The target is the ribosomal processing cysteine protease Prp from Ruminococcus.

Target sequence: MIVAEFFRKNGEITGFKVSGHAGYDESGRDIVCAGVSSAVMMTANLITEIFRFEAEVSAVDDTVTLKTDIPCNDVLQGIYKGLALQIEQILLEFNGTIKMKYSEV

Starting binder sequence: MKSEKKEEIIEILKATAKFTSNPILKKNLEAEIQAFENMPDDDSDDSVLAGVLKNWKKFLKYIRESQ

The two are predicted to dock like this:
């Protein structure tokens, strides 16, 4: 199961943590994992390479974490919301493979 | 039937990895490329591949416009 966690503070997304494997196919050829990983990597590149927002990125085991420490920014919020939308689309098609949650920090 | 979408995704990921300077992100992009290359062709996967490709095409369009 993939767990996609978005961190919020005062109604704004400040980061995300995406971990796990979908369990759709235990052979490691899981299309859900590939789709989610692709969305995460695209989002991380938008944040860190294209817009060059200051962010902390880590990868430990099967978990990618990205956190930004910058003030309110509509572009960054759009980027984060775009990731959440993409993961939600995959979740709706492949029920039981992804758990989405929001956590206040 | 081989998926054109999968091949196009792989090429985009390779190009993205080339300009990615963060070593953590680059390593993860390389692993993602490997995962797509190792994925068996399966018609039931087409909707996920179409979604992934659509999002990467938007990303490329954004990069092109920012040049």
């Amino acid at each position: 199961m993939i767990v996609a966690e978005f961190f919020r503070k005062n109604g704004e997304i400040t980061g995300f943590k995406v971990s796990g494997h979908a369990g759709y196919d235990e052979s490691g050829r899981d299309i859900v994992c590939a789709g989610v990983s692709s969305a995460v990597m695209m989002t991380a590149n938008l944040i860190t390479e294209i817009f060059r927002f200051e962010a902390e990125v880590s990868a430990v085991d099967d978990t990618v974490t990205l956190k930004t420490d910058i003030p309110c920014n509509d572009v960054l919020q759009g980027i984060y919301k775009g990731l959440a939308l993409q993961i939600e689309q995959i979740l709706l098609e492949f029920n039981g493979t992804i758990k989405m949650k929001y956590s206040e920090v | 039937m081989k998926s054109e979408k999968k091949e196009e995704i792989i090429e985009i990921l390779k190009a993205t990895a080339k300009f990615t300077s963060n070593p953590i992100l680059k390593k993860n992009l390389e692993a993602e490329i490997q995962a797509f290359e190792n994925m068996p062709d399966d018609d039931s996967d087409d909707s996920v591949l179409a979604g992934v490709l659509k999002n990467w095409k938007k990303f490329l369009k954004y990069i092109r416009e920012s040049q």

All structures and effects described here come from computation, and none has been measured experimentally.

## Candidate 1

With Thr20Ser, the binder is predicted to bind more weakly than the starting design. Thr20 lies in the loop before the binder's second helix and forms a hydrogen bond with target Asn45. Serine keeps the hydroxyl but lacks the methyl group, and the candidate cannot be placed reliably on the target. Threonine's branching may help to orient the hydroxyl or steady the loop. The starting design remains the incumbent.

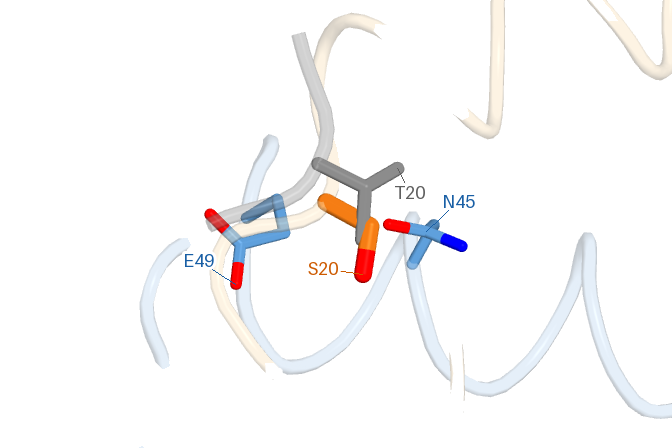
Thr20Ser is shown near target Asn45 and Glu49, with the old side chain gray, the new one orange and target residues blue. Throughout, dashed lines are the polar contacts of just the one model drawn; the text goes by what most predictions agree on, which may be fewer bonds.

## Candidate 2

Glu32Lys lowers predicted affinity. From the binder's second helix, Glu32 rests against target Ser37 and Ser38 and hydrogen-bonds to both the backbone and the side chain of Ser38. The lysine variant has no dependable modelled arrangement. A carboxylate accepts hydrogen bonds, whereas lysine's ammonium group only donates them, so the pairing with Ser38 probably cannot be reproduced. Glu32 is retained.

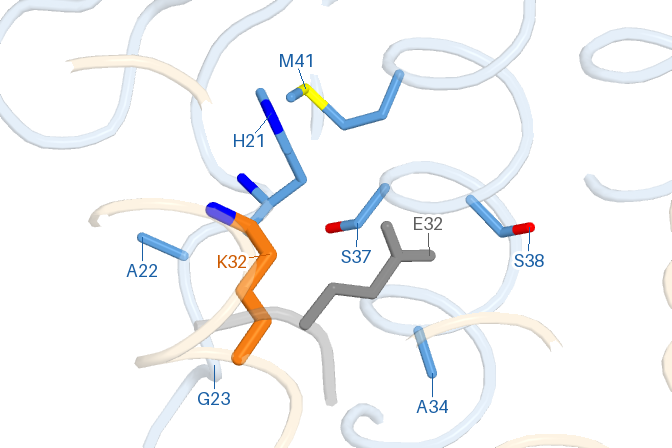
Glu32Lys is shown with target His21, Ala34, Ser37, Ser38 and Met41.

## Candidate 3

The modelled interface improves with Leu25Ile. Leucine at this position in the second helix contacts target Met41, Ala44 and Val57. Isoleucine keeps Ala44 and Val57 but exchanges Met41 for Thr48. Elsewhere, binder Val52 comes against target Ser38, while binder Tyr62 loses its contact with target Leu46. Both isomers are hydrophobic, so the benefit probably lies in shape, with a branch nearer the backbone fitting better between the target's helix and strand. This candidate becomes the incumbent.

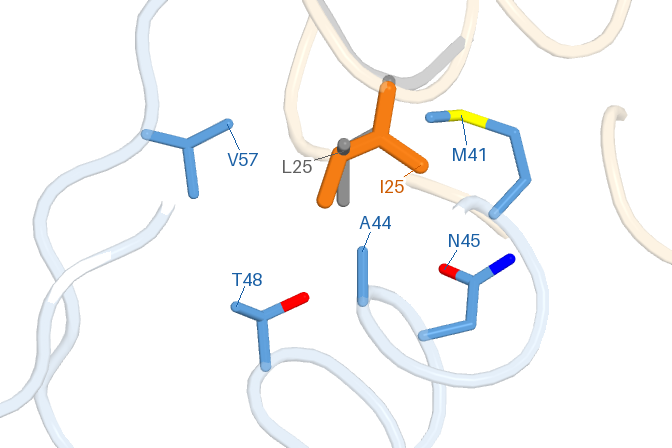
Leu25Ile is shown among target Met41, Ala44, Asn45, Thr48 and Val57.

## Candidate 4

The Ile24His variant is predicted to bind much more weakly than the incumbent. Ile24, near the start of the binder's second helix, lies on a target strand at Val57 and Ser58. With histidine, the complex is too uncertain for contacts to be assigned. The flat, polar imidazole is presumably a poor substitute for an aliphatic group covering this strand. The replacement is dropped.

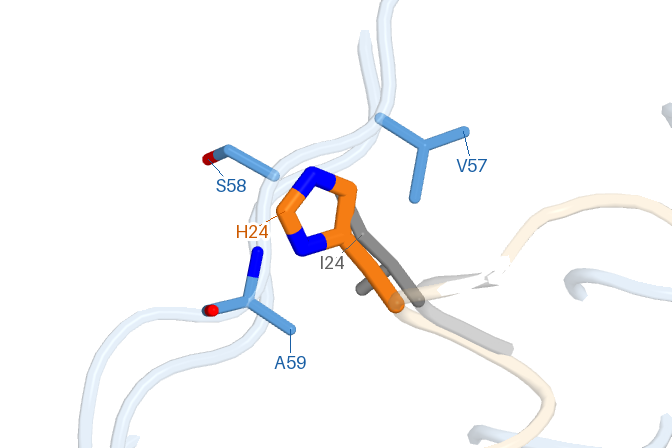
Ile24His is shown beside target Val57, Ser58 and Ala59.

## Candidate 5

Predicted affinity is higher with Asn28Glu. In the binder's second helix, Asn28 touches only target Met41, whereas glutamate also reaches Ala59 and Val64 on the target's strands. No hydrogen bond or salt bridge to the target appears. The gain therefore seems to come from length, as the extra methylene lets the side chain cover more nonpolar surface. Glu28 is carried forward in the new incumbent.

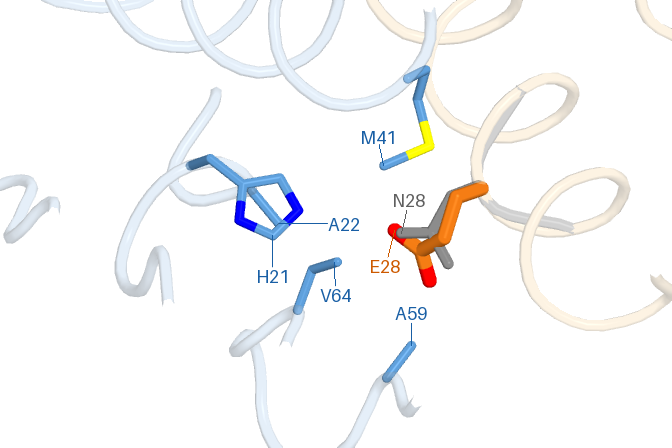
Asn28Glu is shown with target His21, Ala22, Met41, Ala59 and Val64.

## Candidate 6

Glu32Asp causes the modelled interface to deteriorate. Aspartate touches target Ser37 and forms a hydrogen bond with it, but the interactions that glutamate makes with Ser38 are gone. Binder Glu28 also loses target Ala59 and binder Val52 loses Ser38, although binder Val48 gains target Ile90. Since the charge is unchanged, the likely problem is that the shorter side chain cannot deliver its carboxylate to Ser38. The incumbent stands.

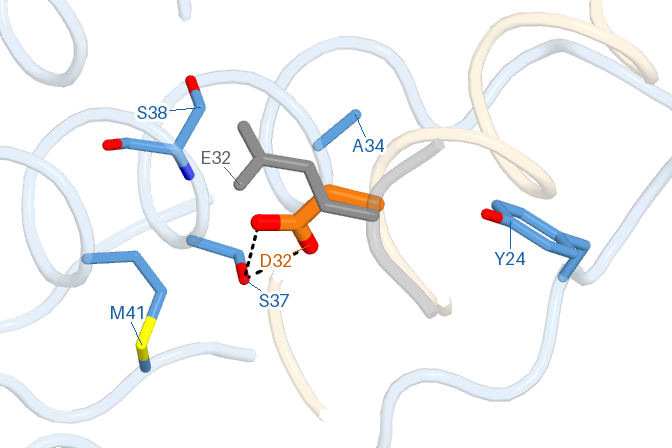
Glu32Asp is shown near target Ala34, Ser37, Ser38 and Met41.

## Candidate 7

The combination Gln34Glu + Phe59Tyr + Ile63Val is predicted to bind more tightly. Position 34, in the binder's second helix, has no persistent contact with the target in either form. In the third helix, Tyr59 preserves the contacts of phenylalanine with target Met42, Asn45, Leu46 and Ile50 and adds a hydrogen bond to Asn45. The smaller Val63 still meets target Ile50. Binder Thr20 gains a contact with target Glu49, and binder Ala35 loses one with target Tyr24.

The tyrosine hydroxyl is a plausible source of the gain, because it engages a polar group without sacrificing ring packing, but its effect cannot be separated from the other replacements. All three enter the incumbent.

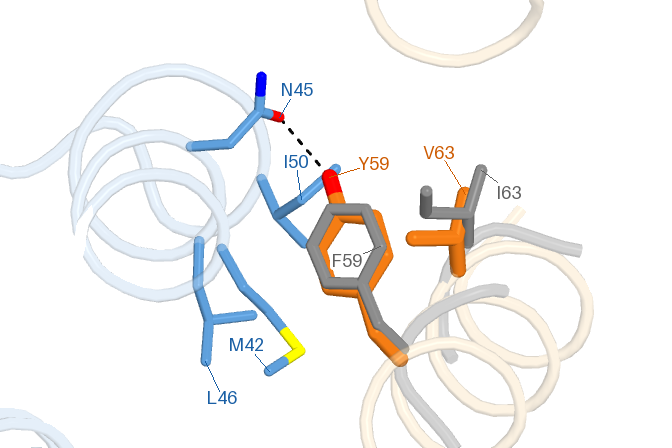
Phe59Tyr and Ile63Val are shown against target Met42, Asn45, Leu46 and Ile50.

## Candidate 8

Asp45Glu + Tyr59Phe gives lower predicted affinity. At the start of the binder's third helix, either acidic residue touches target Ile31. Restoring phenylalanine at position 59 leaves the ring's neighbours unchanged but removes the hydrogen bond to target Asn45, and binder Thr20 no longer rests on target Glu49. This is consistent with a useful role for the tyrosine hydroxyl, although Asp45Glu could also contribute to the loss. Neither replacement is kept.

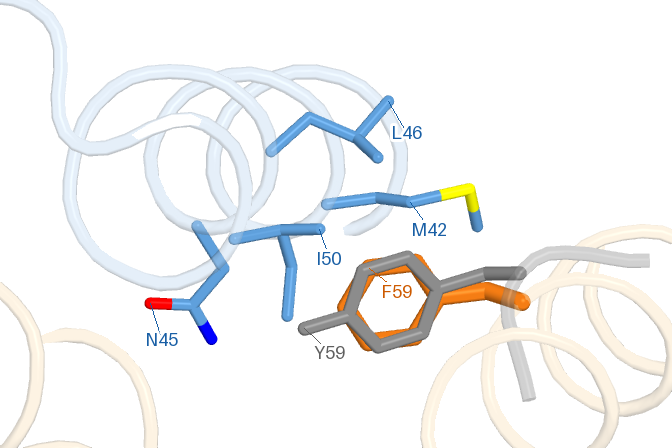
Tyr59Phe is shown against target Met42, Asn45, Leu46 and Ile50.

## Candidate 9

Ser21Thr leaves predicted affinity essentially unchanged. Ser21, in the loop before the binder's second helix, hydrogen-bonds to target Glu49 through both its backbone and its side chain, and threonine does the same. The hydroxyl and backbone appear to do the work, with the added methyl tolerated but offering no evident advantage. The incumbent keeps serine.

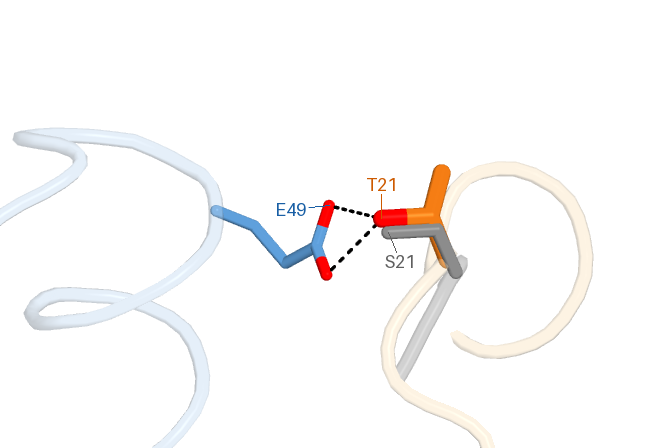
Ser21Thr is shown beside target Glu49.

## Candidate 10

With Phe19Lys + Val48Met, the modelled interface improves. Phe19, in the binder's first helix, only grazes target Asn45 and Glu49, and lysine has just a marginal contact with Glu49, with no salt bridge evident. In the third helix, Val48 contacts target Ile31 and Phe94. Methionine retains these and extends to Gly35 and Ile90. Binder Thr20 loses its contact with target Glu49.

A long, flexible, nonpolar side chain probably fills this hydrophobic recess better than valine, particularly where the target's glycine leaves room. Lys19 may nevertheless share in the benefit, since neither replacement is tested alone. The pair is adopted into the incumbent.

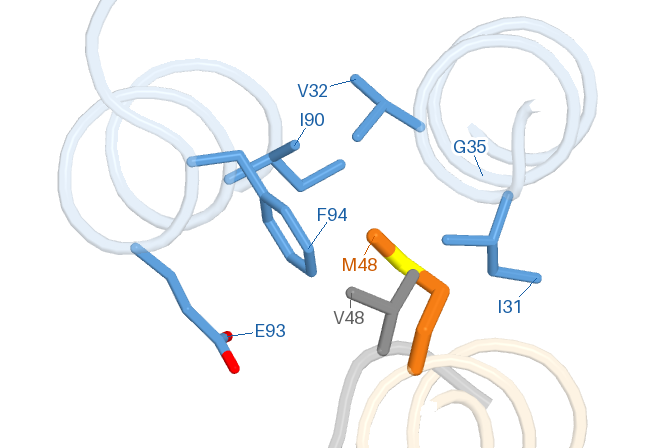
Val48Met is shown among target Ile31, Val32, Gly35, Ile90, Glu93 and Phe94.

## Candidate 11

Applied to the present incumbent, Glu32Asp lowers predicted affinity sharply. Glutamate still contacts target Ser37 and hydrogen-bonds to Ser38, whereas the aspartate variant now yields no trustworthy complex. The result agrees with candidate 6 in suggesting that glutamate's reach matters, though the contacts do not reveal why the penalty is larger here. Glu32 stays.

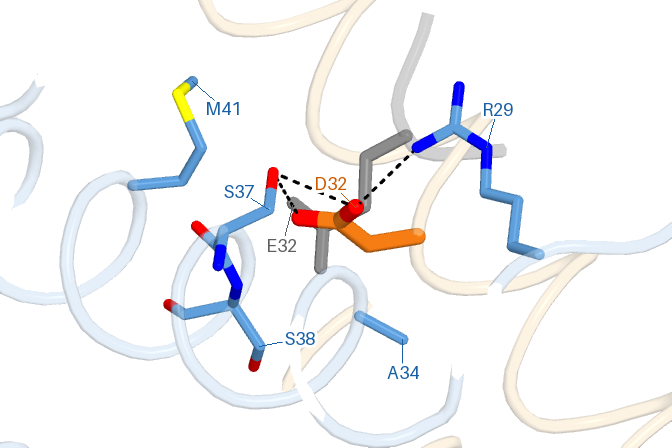
Glu32Asp is shown with target Arg29, Ala34, Ser37, Ser38 and Met41.

## Candidate 12

Thr20Ser + Val52Gln + Tyr62Leu is predicted to bind far more weakly. In the binder's loop, Ser20 loses the hydrogen bond to target Asn45 and only brushes that residue and Glu49. In the third helix, Gln52 lies against target Gly35 instead of Ser38, while binder Met48 loses Gly35 and binder Trp56 gains packing against Ser38. Further along that helix, Tyr62 covers target Leu46, Ile50 and Phe51, but leucine makes only a slight contact with Leu46.

The loss of a hydrogen bond and of a broad aromatic surface could both matter, and the damage cannot be assigned to a single replacement. All three are discarded.

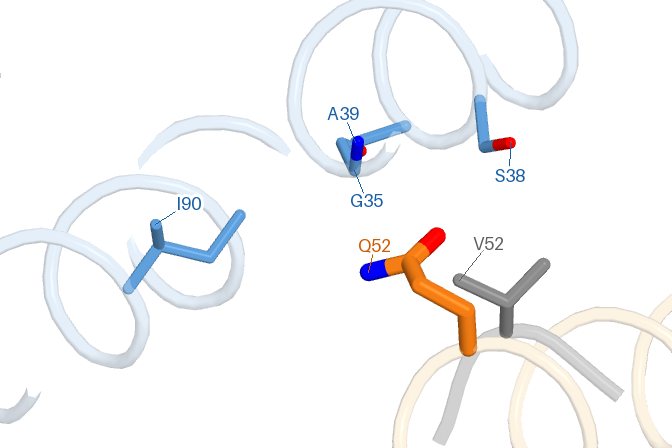
Val52Gln is shown near target Gly35, Ser38, Ala39 and Ile90.

## Candidate 13

The modelled interface deteriorates with Ala35Ser + Val52Gln. Position 35, in the binder's second helix, makes no lasting target contact as alanine or serine. Gln52 again moves onto target Gly35, this time also forming a hydrogen bond with Ser38. Binder Glu32 adds a hydrogen bond to target Ser37, and binder Trp56 settles against Ser38. However, binder Met48 loses Gly35 and binder Tyr59 loses target Ile50. The added polar interactions apparently do not compensate for the disturbed packing, and the incumbent is unchanged.

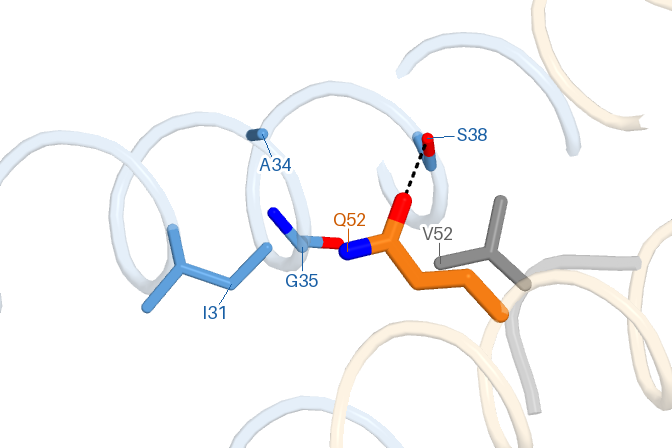
Val52Gln is shown with target Ile31, Ala34, Gly35 and Ser38.

## Candidate 14

Val52Gln alone is predicted to bind more weakly. Glutamine gives up valine's contact with target Ser38 for one with Gly35, which binder Met48 again loses. Binder Tyr59 and Tyr62 both lose target Ile50, while binder Met39 gains target Arg29 and binder Trp56 gains packing on Ser38.

The exchange at Gly35 recurs in every Gln52 variant, suggesting that the longer, polar side chain competes with Met48 for space. This replacement could be enough to explain candidate 13, but it falls short of the larger loss in candidate 12. Val52 is retained.

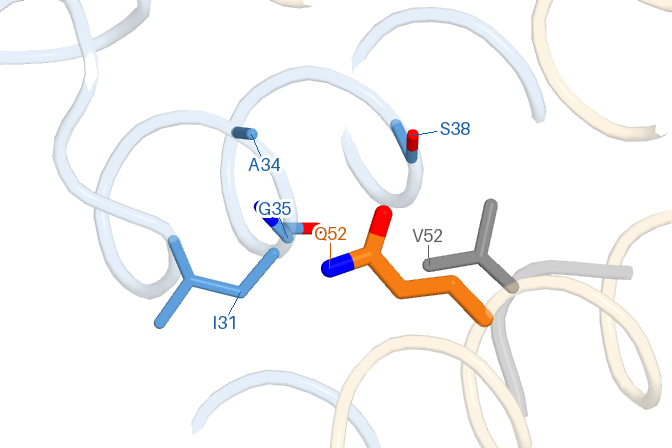
The single replacement Val52Gln is shown with target Ile31, Ala34, Gly35 and Ser38.

## Candidate 15

Predicted affinity is much lower with Thr20Val + Glu34Arg + Trp56Gln. In the incumbent, Thr20 hydrogen-bonds to target Asn45, Glu34 has no stable target partner, and Trp56 in the third helix both lies on target Met42 and hydrogen-bonds to Ser38. The variant cannot be positioned with confidence. Valine lacks threonine's hydroxyl and glutamine lacks tryptophan's large ring, so either could be responsible, and an effect of the charge reversal at position 34 cannot be excluded. None is carried forward.

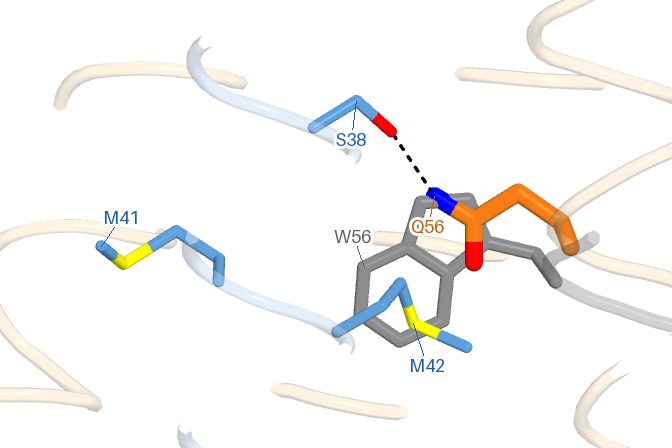
Trp56Gln is shown near target Ser38, Met41 and Met42.

## Candidate 16

Introduced by itself into the present incumbent, Thr20Ser is predicted to weaken binding. Serine makes only glancing contact with target Asn45 and Glu49, and threonine's hydrogen bond to Asn45 is absent. This supports the inference from candidate 1 that a hydroxyl is insufficient here without the branching that positions it. Thr20 remains in place.

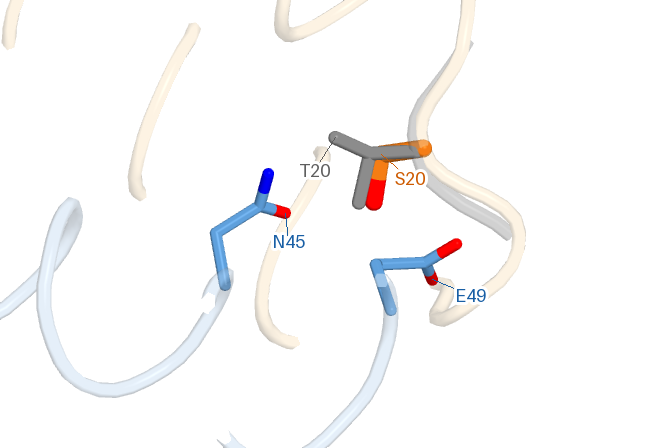
Thr20Ser is shown beside target Asn45 and Glu49.

## Candidate 17

The modelled interface deteriorates markedly with Ile24Asn. Isoleucine lies across target Val57, Ser58 and Ala59. Asparagine forms a hydrogen bond with the backbone of Val57 but gives up that packing. Taken with the histidine variant, this suggests that the strand is better served by nonpolar coverage than by a polar partner. The incumbent keeps Ile24.

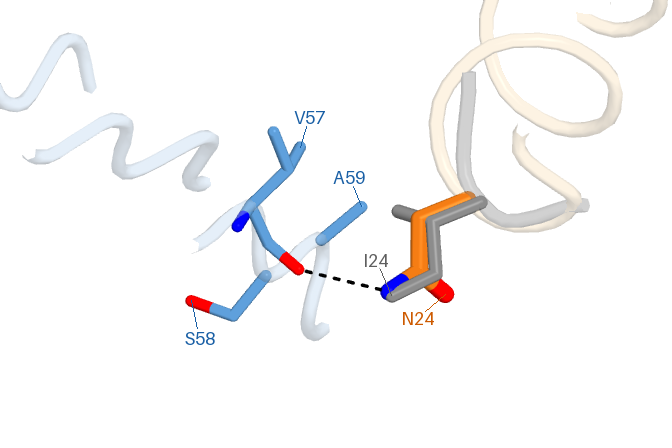
Ile24Asn is shown beside target Val57, Ser58 and Ala59.

## Candidate 18

Ser21Thr, tested on the present incumbent, makes no appreciable difference to predicted affinity. As in candidate 9, threonine reproduces serine's backbone and side-chain hydrogen bonds to target Glu49. Unlike position 20, this loop position appears indifferent to the methyl group. Serine is retained.

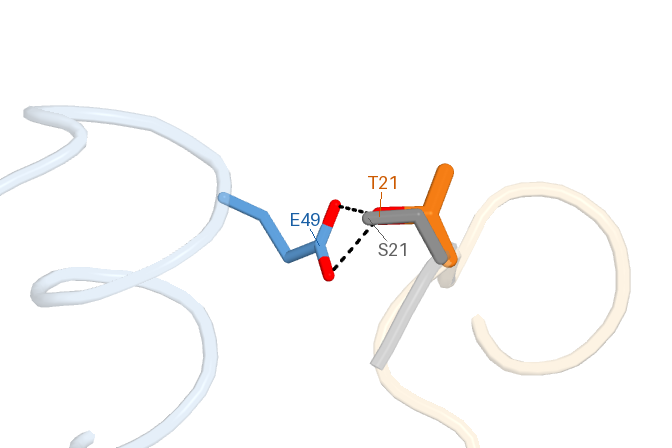
Ser21Thr is shown with target Glu49.

## Final design

The best design overall is candidate 10, which carries Phe19Lys + Leu25Ile + Asn28Glu + Gln34Glu + Val48Met + Phe59Tyr + Ile63Val. It is predicted to bind far more tightly than the starting design, and its interface is modelled with confidence.

Final binder sequence: MKSEKKEEIIEILKATAKKTSNPIIKKELEAEIEAFENMPDDDSDDSMLAGVLKNWKKYLKYVRESQ

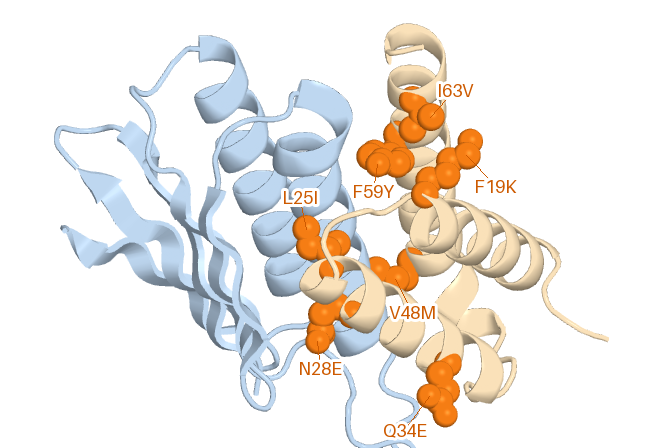
The whole final complex is shown with the target pale blue, the binder pale orange and the side chains that differ from the start as orange spheres.

## What the predictions favor

The predictions favor a binder that combines precisely placed hydrogen bonds with well-fitted nonpolar packing. In the binder's loop, threonine at position 20 serves target Asn45, while serine or threonine at 21 joins the backbone of Asn22 in engaging target Glu49. In the second helix, the preferred residues are isoleucine at 24 and 25 against the target strand around Val57, the longer glutamate at 28 to reach Ala59 and Val64, and glutamate at 32 to pair with Ser38.

In the third helix, the favored arrangement has methionine at 48 among target Ile31, Gly35, Ile90 and Phe94, with a compact valine nearby at 52. Binder Trp56, Tyr59 and Tyr62 together cover the surface running from target Met42 to Phe51, with Trp56 and Tyr59 also supplying hydrogen bonds. The support for Met48 and these aromatic residues is less direct, because each is varied only alongside other replacements.

The models argue against polar residues at binder position 24, a shorter or positively charged residue at 32, serine at 20 and glutamine at 52. In these predictions, a new hydrogen bond does not pay when it comes at the cost of existing packing.